# Side-chain preferences of a nanobody against the putative esterase DR_2406

The surface of the putative esterase DR_2406 covered by this nanobody had two parts: a helical stretch with its adjoining loops, and the face of a neighbouring group of strands. Both mixed small nonpolar patches with polar and charged side chains.

Target sequence: MTLHPDLALPSPEDFEQLSPEALAARMNGPEGQGLPGTLGARLGIRYVSMARERVVATMPVEGNRQPAGRLHGGATLALAEELASVGSWLNLDPQRQVAVGVDLNGTHVRGVSEGHVTAEARLSYRGRSLMVWEIEMKDEKGRTTSLCRCTCNVISMGA

Starting nanobody: EVQLLESGGGEVQPGGSLRLSCAASGFTFSDNSMSWYRQAPGKQREWVSTILPFGITYYAESVKGRFTISRDNAKNTLYLQMSSLRAEDTAVYYCAKLKRISGTRVTPSDYYWGQGTLVTVKP

In silico complex, binder last:
Amino acid sequence: MTLHPDLALPSPEDFEQLSPEALAARMNGPEGQGLPGTLGARLGIRYVSMARERVVATMPVEGNRQPAGRLHGGATLALAEELASVGSWLNLDPQRQVAVGVDLNGTHVRGVSEGHVTAEARLSYRGRSLMVWEIEMKDEKGRTTSLCRCTCNVISMGA
Amino acid sequence: EVQLLESGGGEVQPGGSLRLSCAASGFTFSDNSMSWYRQAPGKQREWVSTILPFGITYYAESVKGRFTISRDNAKNTLYLQMSSLRAEDTAVYYCAKLKRISGTRVTPSDYYWGQGTLVTVKP
């Protein structure tokens, strides 16, 4: 399995030398284009900060609407899984291990009709083979719109 | 033009405390993440702490539990409260703001930097 060629996962030195916002900016690329060909790029996901225990990103409502015009709940779940997966990879040696989502759930508590949502993913459990992330989505007024959880399984390469 | 001016450095005993300040101008302070970096003699500049516009904070492992970053958006000022200081905290401390990156690697030229303020922890 080969990671996307433009994926810029931080090295240990990067975590010592670069701010979480600089790591996020590198992930987004100079034009904010993300990783071409990925769902995250199609959804317009933009990283704000990246750290091993916490990843913050935004996603626009425009382009991600459900038929009644509000932000699609499924797009929100995709955002949650994106952040949990990236966050998990920040905690692994990408040459020896990968993380894959194995459970994803969310409760949508407020609709969003314009602008963007901000997602904050926090690492809530780290075990030998599992990482559990909790992701809170907020609208531009800081109100909670969704509460999500994603469990990622850690798999050895070639296993 | 972006200007960052640090202050509050000085000499302190081990276990002591200092509060650093960074006066910022030339950009919308409340909309921007801000960071502290430090550079000890003979070493590479290293990241210390970051605060996002919405108040989310991050800390380097070496300073967690001892340093607190904060901001006052009304005064366009960034702070670093340092406590339980140790000899290895001796360094020039820099206030920093990320520019837009221009390539695939982030370098010091991708930041605006202040002139720095010296913190010396003495025996």
């Amino acid at each position: 399995m080969t990671l996307h060629p433009d994926l810029a996962l931080p090295s240990p030195e990067d975590f010592e030398q670069l701010s979480p916002e600089a790591l996020a900016a590198r992930m987004n690329g100079p034009e904010g284009q993300g990783l071409p060909g990925t769902l995250g790029a199609r959804l317009g996901i933009r990283y704000v900060s990246m750290a091993r225990e916490r990843v913050v990103a935004t996603m626009p409502v425009e382009g991600n609407r459900q038929p009644a015009g509000r932000l699609h709940g499924g797009a929100t779940l995709a955002l949650a899984e994106e952040l949990a997966s990236v966050g998990s990879w920040l905690n692994l040696d990408p040459q020896r291990q990968v993380a894959v989502g194995v459970d994803l759930n969310g409760t949508h508590v407020r609709g969003v009709s314009e602008g963007h949502v901000t997602a904050e993913a926090r690492l809530s459990y780290r075990g030998r083979s599992l990482m559990v992330w909790e992701i809170e989505m907020k609208d531009e007024k800081g109100r909670t719109t969704s509460l999500c959880r994603c469990t990622c399984n850690v798999i050895s390469m070639g296993a | 033009e972006v200007q960052l001016l640090e202050s509050g450095g000085g000499e302190v005993q081990p276990g002591g405390s200092l509060r650093l300040s960074c006066a910022a101008s030339g950009f919308t302070f409340s909309d921007n993440s801000m960071s502290w970096y430090r550079q000890a003699p003979g070493k590479q500049r290293e990241w210390v702490s970051t605060i996002l516009p919405f108040g989310i904070t991050y800390y380097a492992e070496s300073v967690k539990g001892r340093f607190t970053i904060s901001r006052d958006n009304a005064k366009n000022t960034l702070y670093l409260q340092m406590s339980s200081l140790r000899a290895e905290d001796t360094a020039v401390y820099y206030c920093a703001k990320l520019k837009r990156i221009s390539g695939t690697r982030v370098t010091p030229s991708d930041y605006y930097w202040g002139q720095g303020t010296l913190v010396t922890v003495k025996p």

In the starting design, CDR3 lay along target residues A22, A25 and R26, CDR2 met the strands around target S49 and R54, and the framework reached target E16 to P20. Every structure and every change in binding described here was computed, not measured.

Numbering is sequential along each chain and follows no antibody scheme. Residues belong to the binder unless marked as the target's. Each round applied changes to the running best, initially the starting design.

## Round 1

When Y58→N + R100→S + P108→L was introduced, predicted binding was greatly weakened. Y58 had rested against target P20, S49, A51 and R54 and hydrogen-bonded to that serine, while R100 had bonded to the backbone of target P30. P108 had made no lasting contact. The variant could not be placed reliably, so loss of the broad aromatic contact was only a plausible cause.

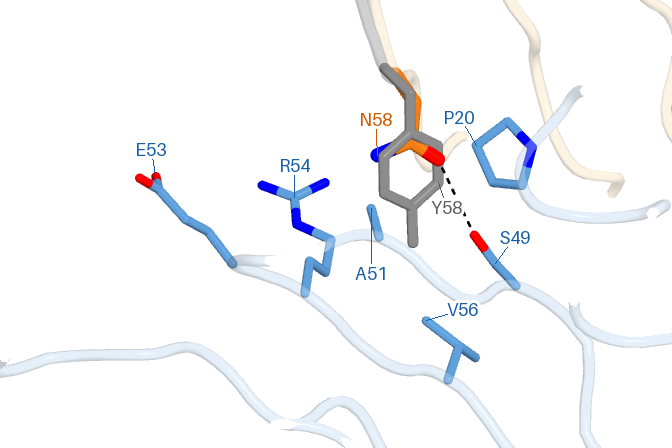
Y58→N near target P20, S49, A51 and R54, with the old side chain gray, the new one orange and target residues blue. Here and below, any dashes link polar atoms that lie close in one sampled model; the description keeps to bonds found in a majority of the models.

## Round 2

The expected effect of L98→W + I101→Y on affinity was strongly detrimental. L98 had lain against target E21 and A22, and I101 against target A25 and R26. No dependable structure emerged. Two large rings may have been hard to accommodate along the helix, although neither was tested alone.

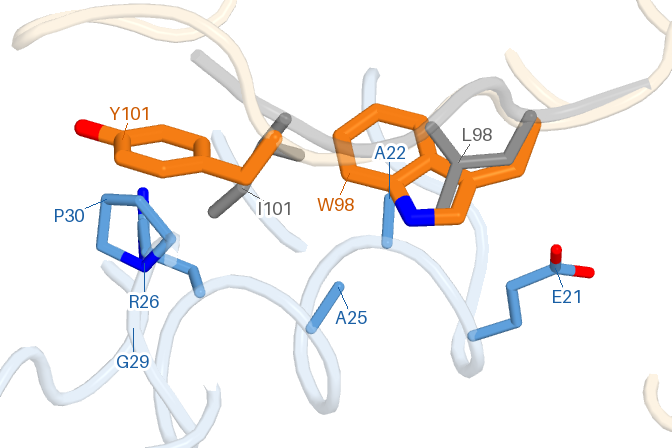
L98→W + I101→Y overlaid on the earlier pose, beside target E21, A22, A25 and R26.

## Round 3

For T50→E + I56→Q + T57→W, binding was predicted to be far weaker than in the running best. I56 had leaned on target R54, which T57 only grazed, and T50 had sat at the edge of target S19, P20 and E21. The new arrangement was uncertain, but a glutamate so near target E21 could have been repelled.

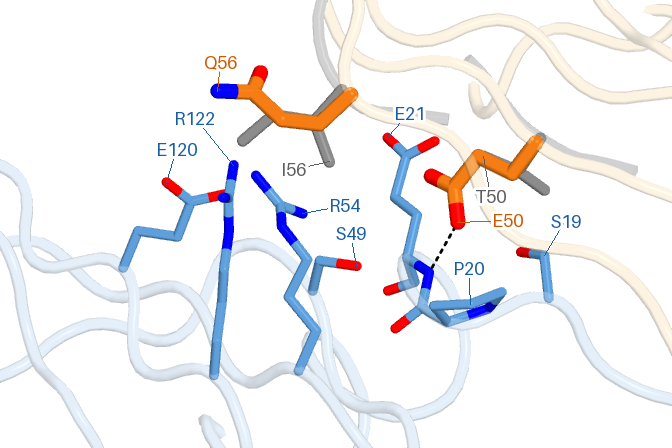
T50→E + I56→Q with target S19, P20, E21 and R54.

## Round 4

Modelling of T57→V + Y111→M indicated improved binding. Valine brushed target R54 just as threonine had. M111 gave up the tyrosine's faint contacts with target L18, S19 and A22, and L98 also drew away from target A22. These contacts did not explain the gain. Both changes were carried forward.

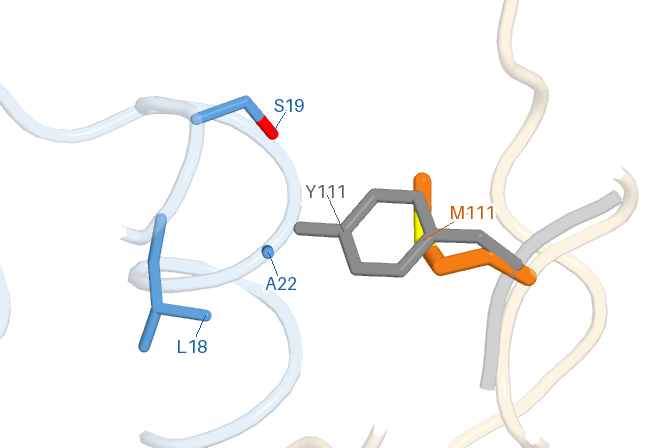
Y111→M beside target L18, S19 and A22.

## Round 5

In short, N32→S + M111→Y was expected to leave binding about the same. Position 32 stayed clear of the target, Y111 recovered its light contacts, and L98 again met target A22. This suggested that V57 had supplied the previous gain, unless S32 masked a cost of restoring the tyrosine. The round 4 design remained the running best.

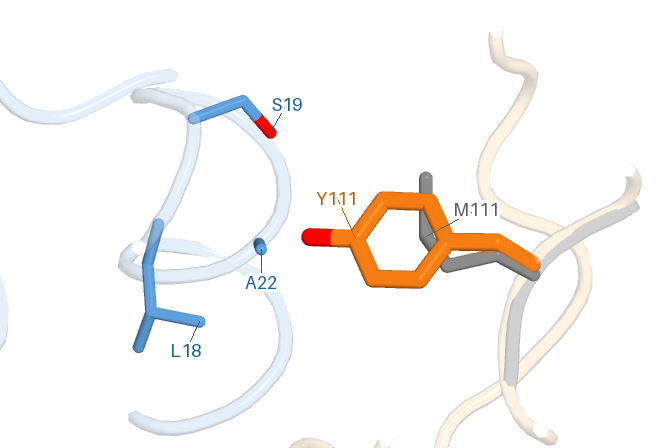
M111→Y beside target L18, S19 and A22.

## Round 6

Introducing Y58→L + L98→V severely weakened computed binding. Leucine kept position 58 hydrophobic but offered neither a flat ring nor a hydroxyl for target S49. Valine shortened the side chain that had reached target E21. With no trustworthy model of the complex, the two possible losses could not be weighed.

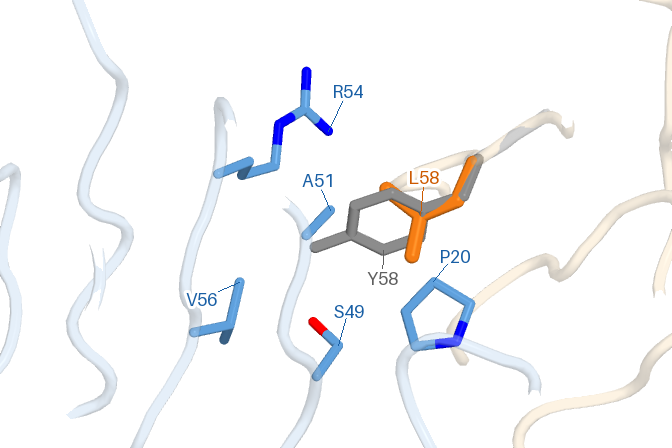
Y58→L superposed on the earlier pose, among target P20, S49, A51 and R54.

## Round 7

The predicted effect of S35→A + F54→D on affinity was highly unfavorable. S35 had only skimmed target S19, and F54 had held no consistent contact, so the old interface offered little explanation. The variant, which lost a hydroxyl and traded an aromatic ring for a charge, found no well-defined position.

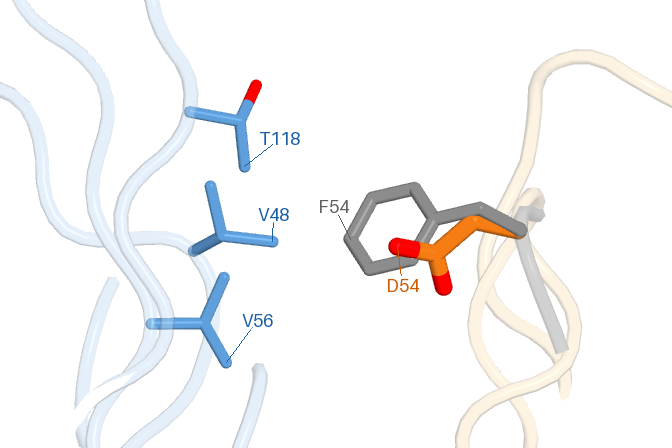
F54→D overlaid on the earlier pose, near target V48, V56 and T118.

## Round 8

With Y58→D + I101→P + T104→L, modelled binding fell far below that of the running best. I101 had touched target A25, and T104 had grazed target R26. The new contacts could not be established. Aspartate put a charge where the tyrosine ring had fitted, and proline may have distorted CDR3; either could have been costly.

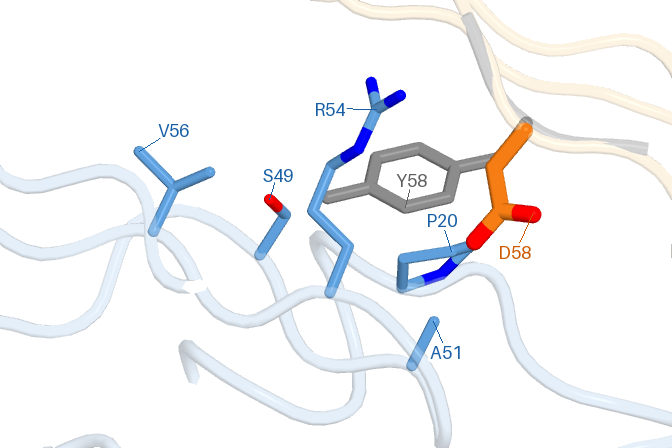
Y58→D set onto the earlier pose, with target P20, S49, A51 and R54.

## Round 9

The calculation for V57→D + I101→F + R105→Q gave much poorer binding. Yet D57 made a backbone hydrogen bond to target R54, and F101 reached beyond target A25 to target R26, G29 and P30. Q105 also removed a positive charge close to target R26. These apparently favorable contacts left the loss unexplained, a reminder that a fuller interface need not rank higher.

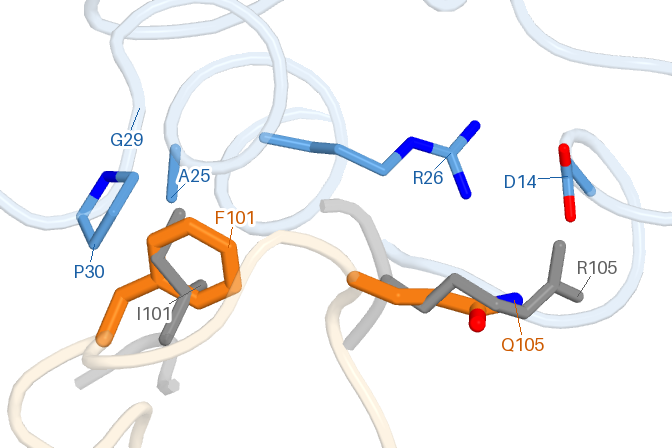
I101→F + R105→Q with target A25, R26, G29 and P30.

## Round 10

The prediction for Y58→F + S102→G + M111→Y came down to much worse binding. F58 kept the ring's packing but lost the hydrogen bond to target S49. G102 lightly touched target A25, G29 and P30, while Y111 bonded to target S19 and S33 to target E21. The missing hydroxyl was a likely culprit, consistent with the earlier replacements of Y58, though glycine might also have loosened CDR3.

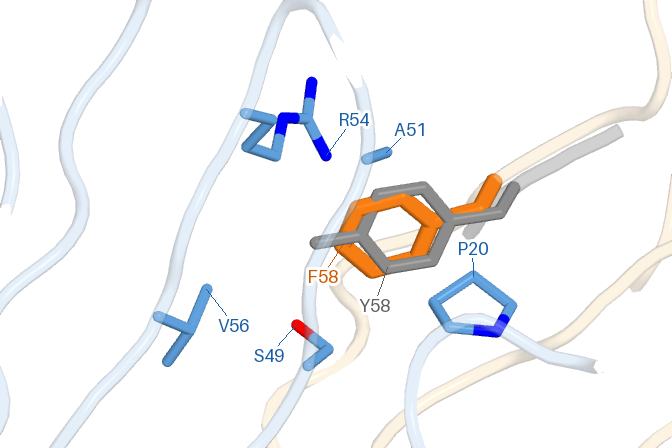
Y58→F among target P20, S49, A51 and R54.

## Round 11

When S35→Y + T104→R was made in the running best, predicted binding dropped sharply. The original small residues had been just within reach of target S19 and R26, respectively. No reliable complex was obtained. Tyrosine may have crowded the first site, and arginine may have brought like charges together at the second.

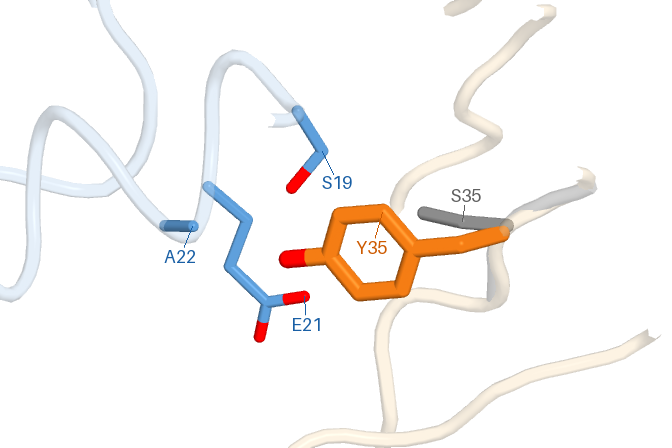
S35→Y superposed on the earlier pose, near target S19, E21 and A22.

## Round 12

The computed effect of T50→H + I101→T on affinity was severely detrimental. T50 had bordered target S19 and P20, where histidine may have been too bulky. Threonine offered less nonpolar surface to target A25 than isoleucine had. Both readings remained tentative because the variant's placement was unresolved.

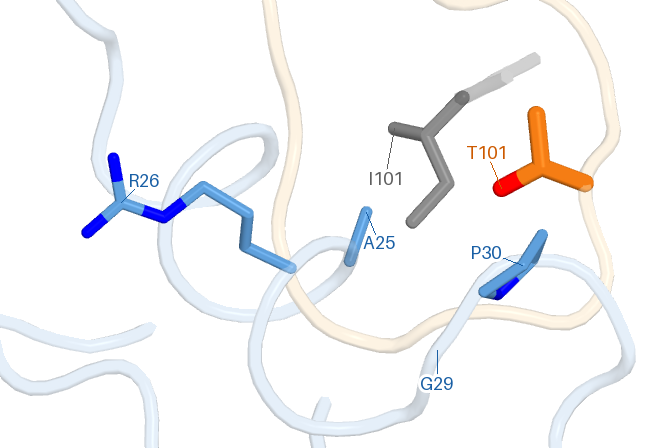
I101→T overlaid on the earlier pose, beside target A25, R26, G29 and P30.

## Round 13

For N32→S + L52→N + M111→Y, binding was predicted to improve on the running best. L52 had simply rested on target S49, whereas N52 hydrogen-bonded to it and packed against target V48. Y111 bonded to both the backbone and side chain of target S19, while S32 stayed out of contact. Elsewhere, S35 gained a hydrogen bond to target E21, and Y37 one to the backbone of target Q17.

This variant differed from that of round 5 only by L52→N, which isolated asparagine as the deciding change in this background. Its amide probably suited the serine hydroxyl better than a hydrocarbon did. All three changes were carried forward.

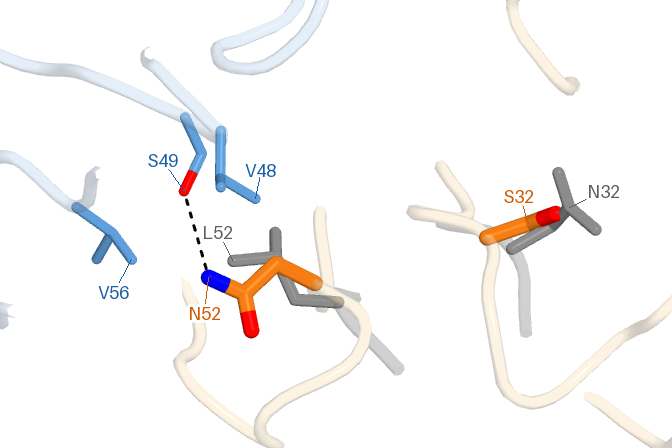
L52→N + N32→S, shown with target V48, S49 and V56.

## Round 14

Modelling of V57→T + P108→L indicated heavily impaired binding. V57 had scarcely met target R54, P108 had lacked a stable partner, and the variant had no convincing pose, so contacts gave no explanation. The result did agree with the preference for valine at position 57 suggested by rounds 4 and 9, although P108→L had also been present in round 1.

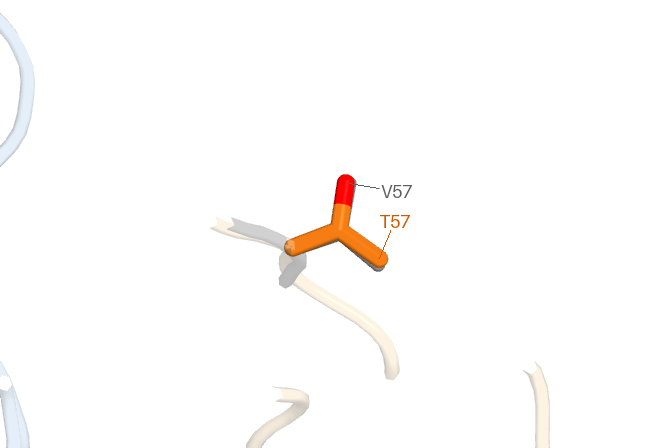
V57→T set onto the earlier pose, with no target residue near enough to draw.

## Round 15

In brief, Y58→L + L98→F was expected to bind far worse. In the running best, Y58 also touched target M50 and bonded to both the backbone and side chain of target S49, which a leucine side chain could not do. L98 had fitted against target E21 and A22. The new geometry was uncertain, but larger and smaller residues at position 98 had now both accompanied losses, hinting at a need for leucine's shape.

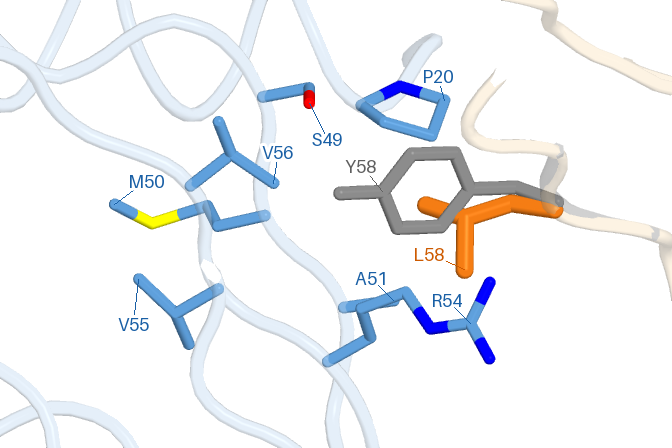
Y58→L overlaid on the earlier pose, among target P20, S49, M50, A51 and R54.

## Round 16

Introducing T50→S + V106→Y greatly weakened modelled binding. T50 had by now settled against target P20, and V106 against target L18 and A22. The variant could not be positioned with confidence. Serine removed a methyl group from one contact, while tyrosine may have overfilled the other.

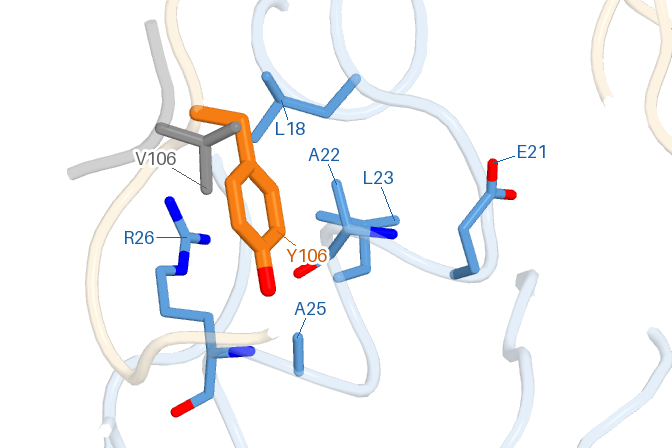
V106→Y superposed on the earlier pose, near target L18, A22, A25 and R26.

## Round 17

The predicted effect of R100→P + P108→L on affinity was beneficial. Position 100 had no persistent contact before or after, and L108 gained only a glancing one with target Q17. Nearby, I101 gained packing with target P30, V106 with target R26 and Y111 with target S19, while framework residues Y37 and W47 lost some contacts.

Relocating a proline may have reshaped CDR3 to fit the helix, but neither change could be credited alone. That L108 was tolerated here also pointed toward V57→T as the liability in round 14. Both new changes entered the running best.

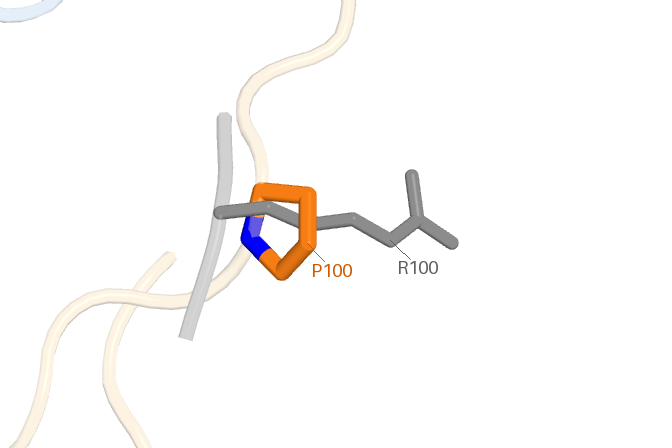
R100→P, with no target residue close enough to be shown.

## Round 18

With N52→L + S102→I + V106→W, computed binding was much weaker than in the running best. L52 lost the hydrogen bond to target S49, while F54 withdrew from target V48 and T58, and I56 from target V56. I102 lost the serine's slight contact with target P30, and W106 kept target R26 but exchanged target L18 for A25. The loosening of CDR2 agreed with round 13, although the bulkier CDR3 residues may have contributed.

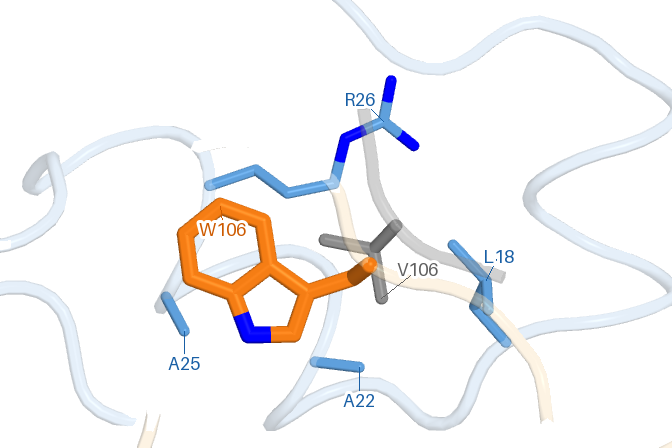
V106→W beside target L18, A22, A25 and R26.

## The final design and the target's preferences

The round 17 design was the overall best, with far better predicted binding than the start and a confidently modelled interface. It differed from the start by N32→S + L52→N + T57→V + R100→P + P108→L.

Final nanobody: EVQLLESGGGEVQPGGSLRLSCAASGFTFSDSSMSWYRQAPGKQREWVSTINPFGIVYYAESVKGRFTISRDNAKNTLYLQMSSLRAEDTAVYYCAKLKPISGTRVTLSDYYWGQGTLVTVKP

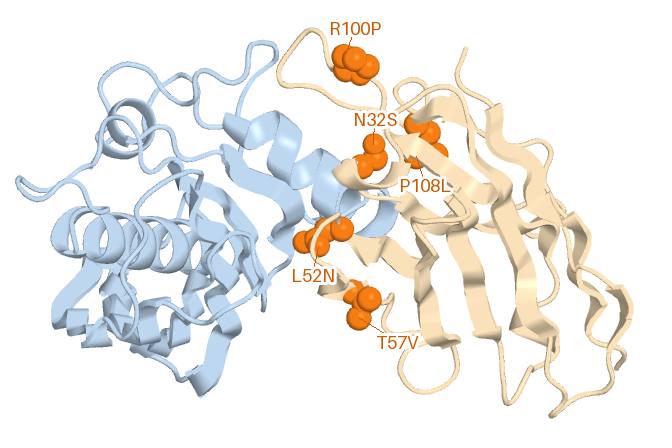
The whole final complex, with the target pale blue, the binder pale orange and side chains differing from the start as orange spheres.

On the strands, the predictions favored hydrogen-bonding partners for target S49 surrounded by nonpolar packing. Tyrosine at position 58 supplied both a ring and a hydroxyl, and asparagine at 52 was the most clearly isolated preference. F54 and I56 covered target V48 and V56, respectively. Valine appeared preferable at 57, for reasons the contacts did not reveal.

Along the helix, the predictions favored moderately sized aliphatic residues, L98, I101 and V106, in a loop carrying P100 and L108. Small hydroxyl-bearing residues, S35 and T50, met target E21 and P20. Y37 and Y111 hydrogen-bonded to target S19, with W47 packed alongside.

The predictions disfavored replacing Y58, returning leucine to position 52, and adding bulk at 35, 50, 98, 101 or 106. Because those changes came in combinations, they were cautions rather than separate verdicts, with the most repeated evidence supporting retention of Y58.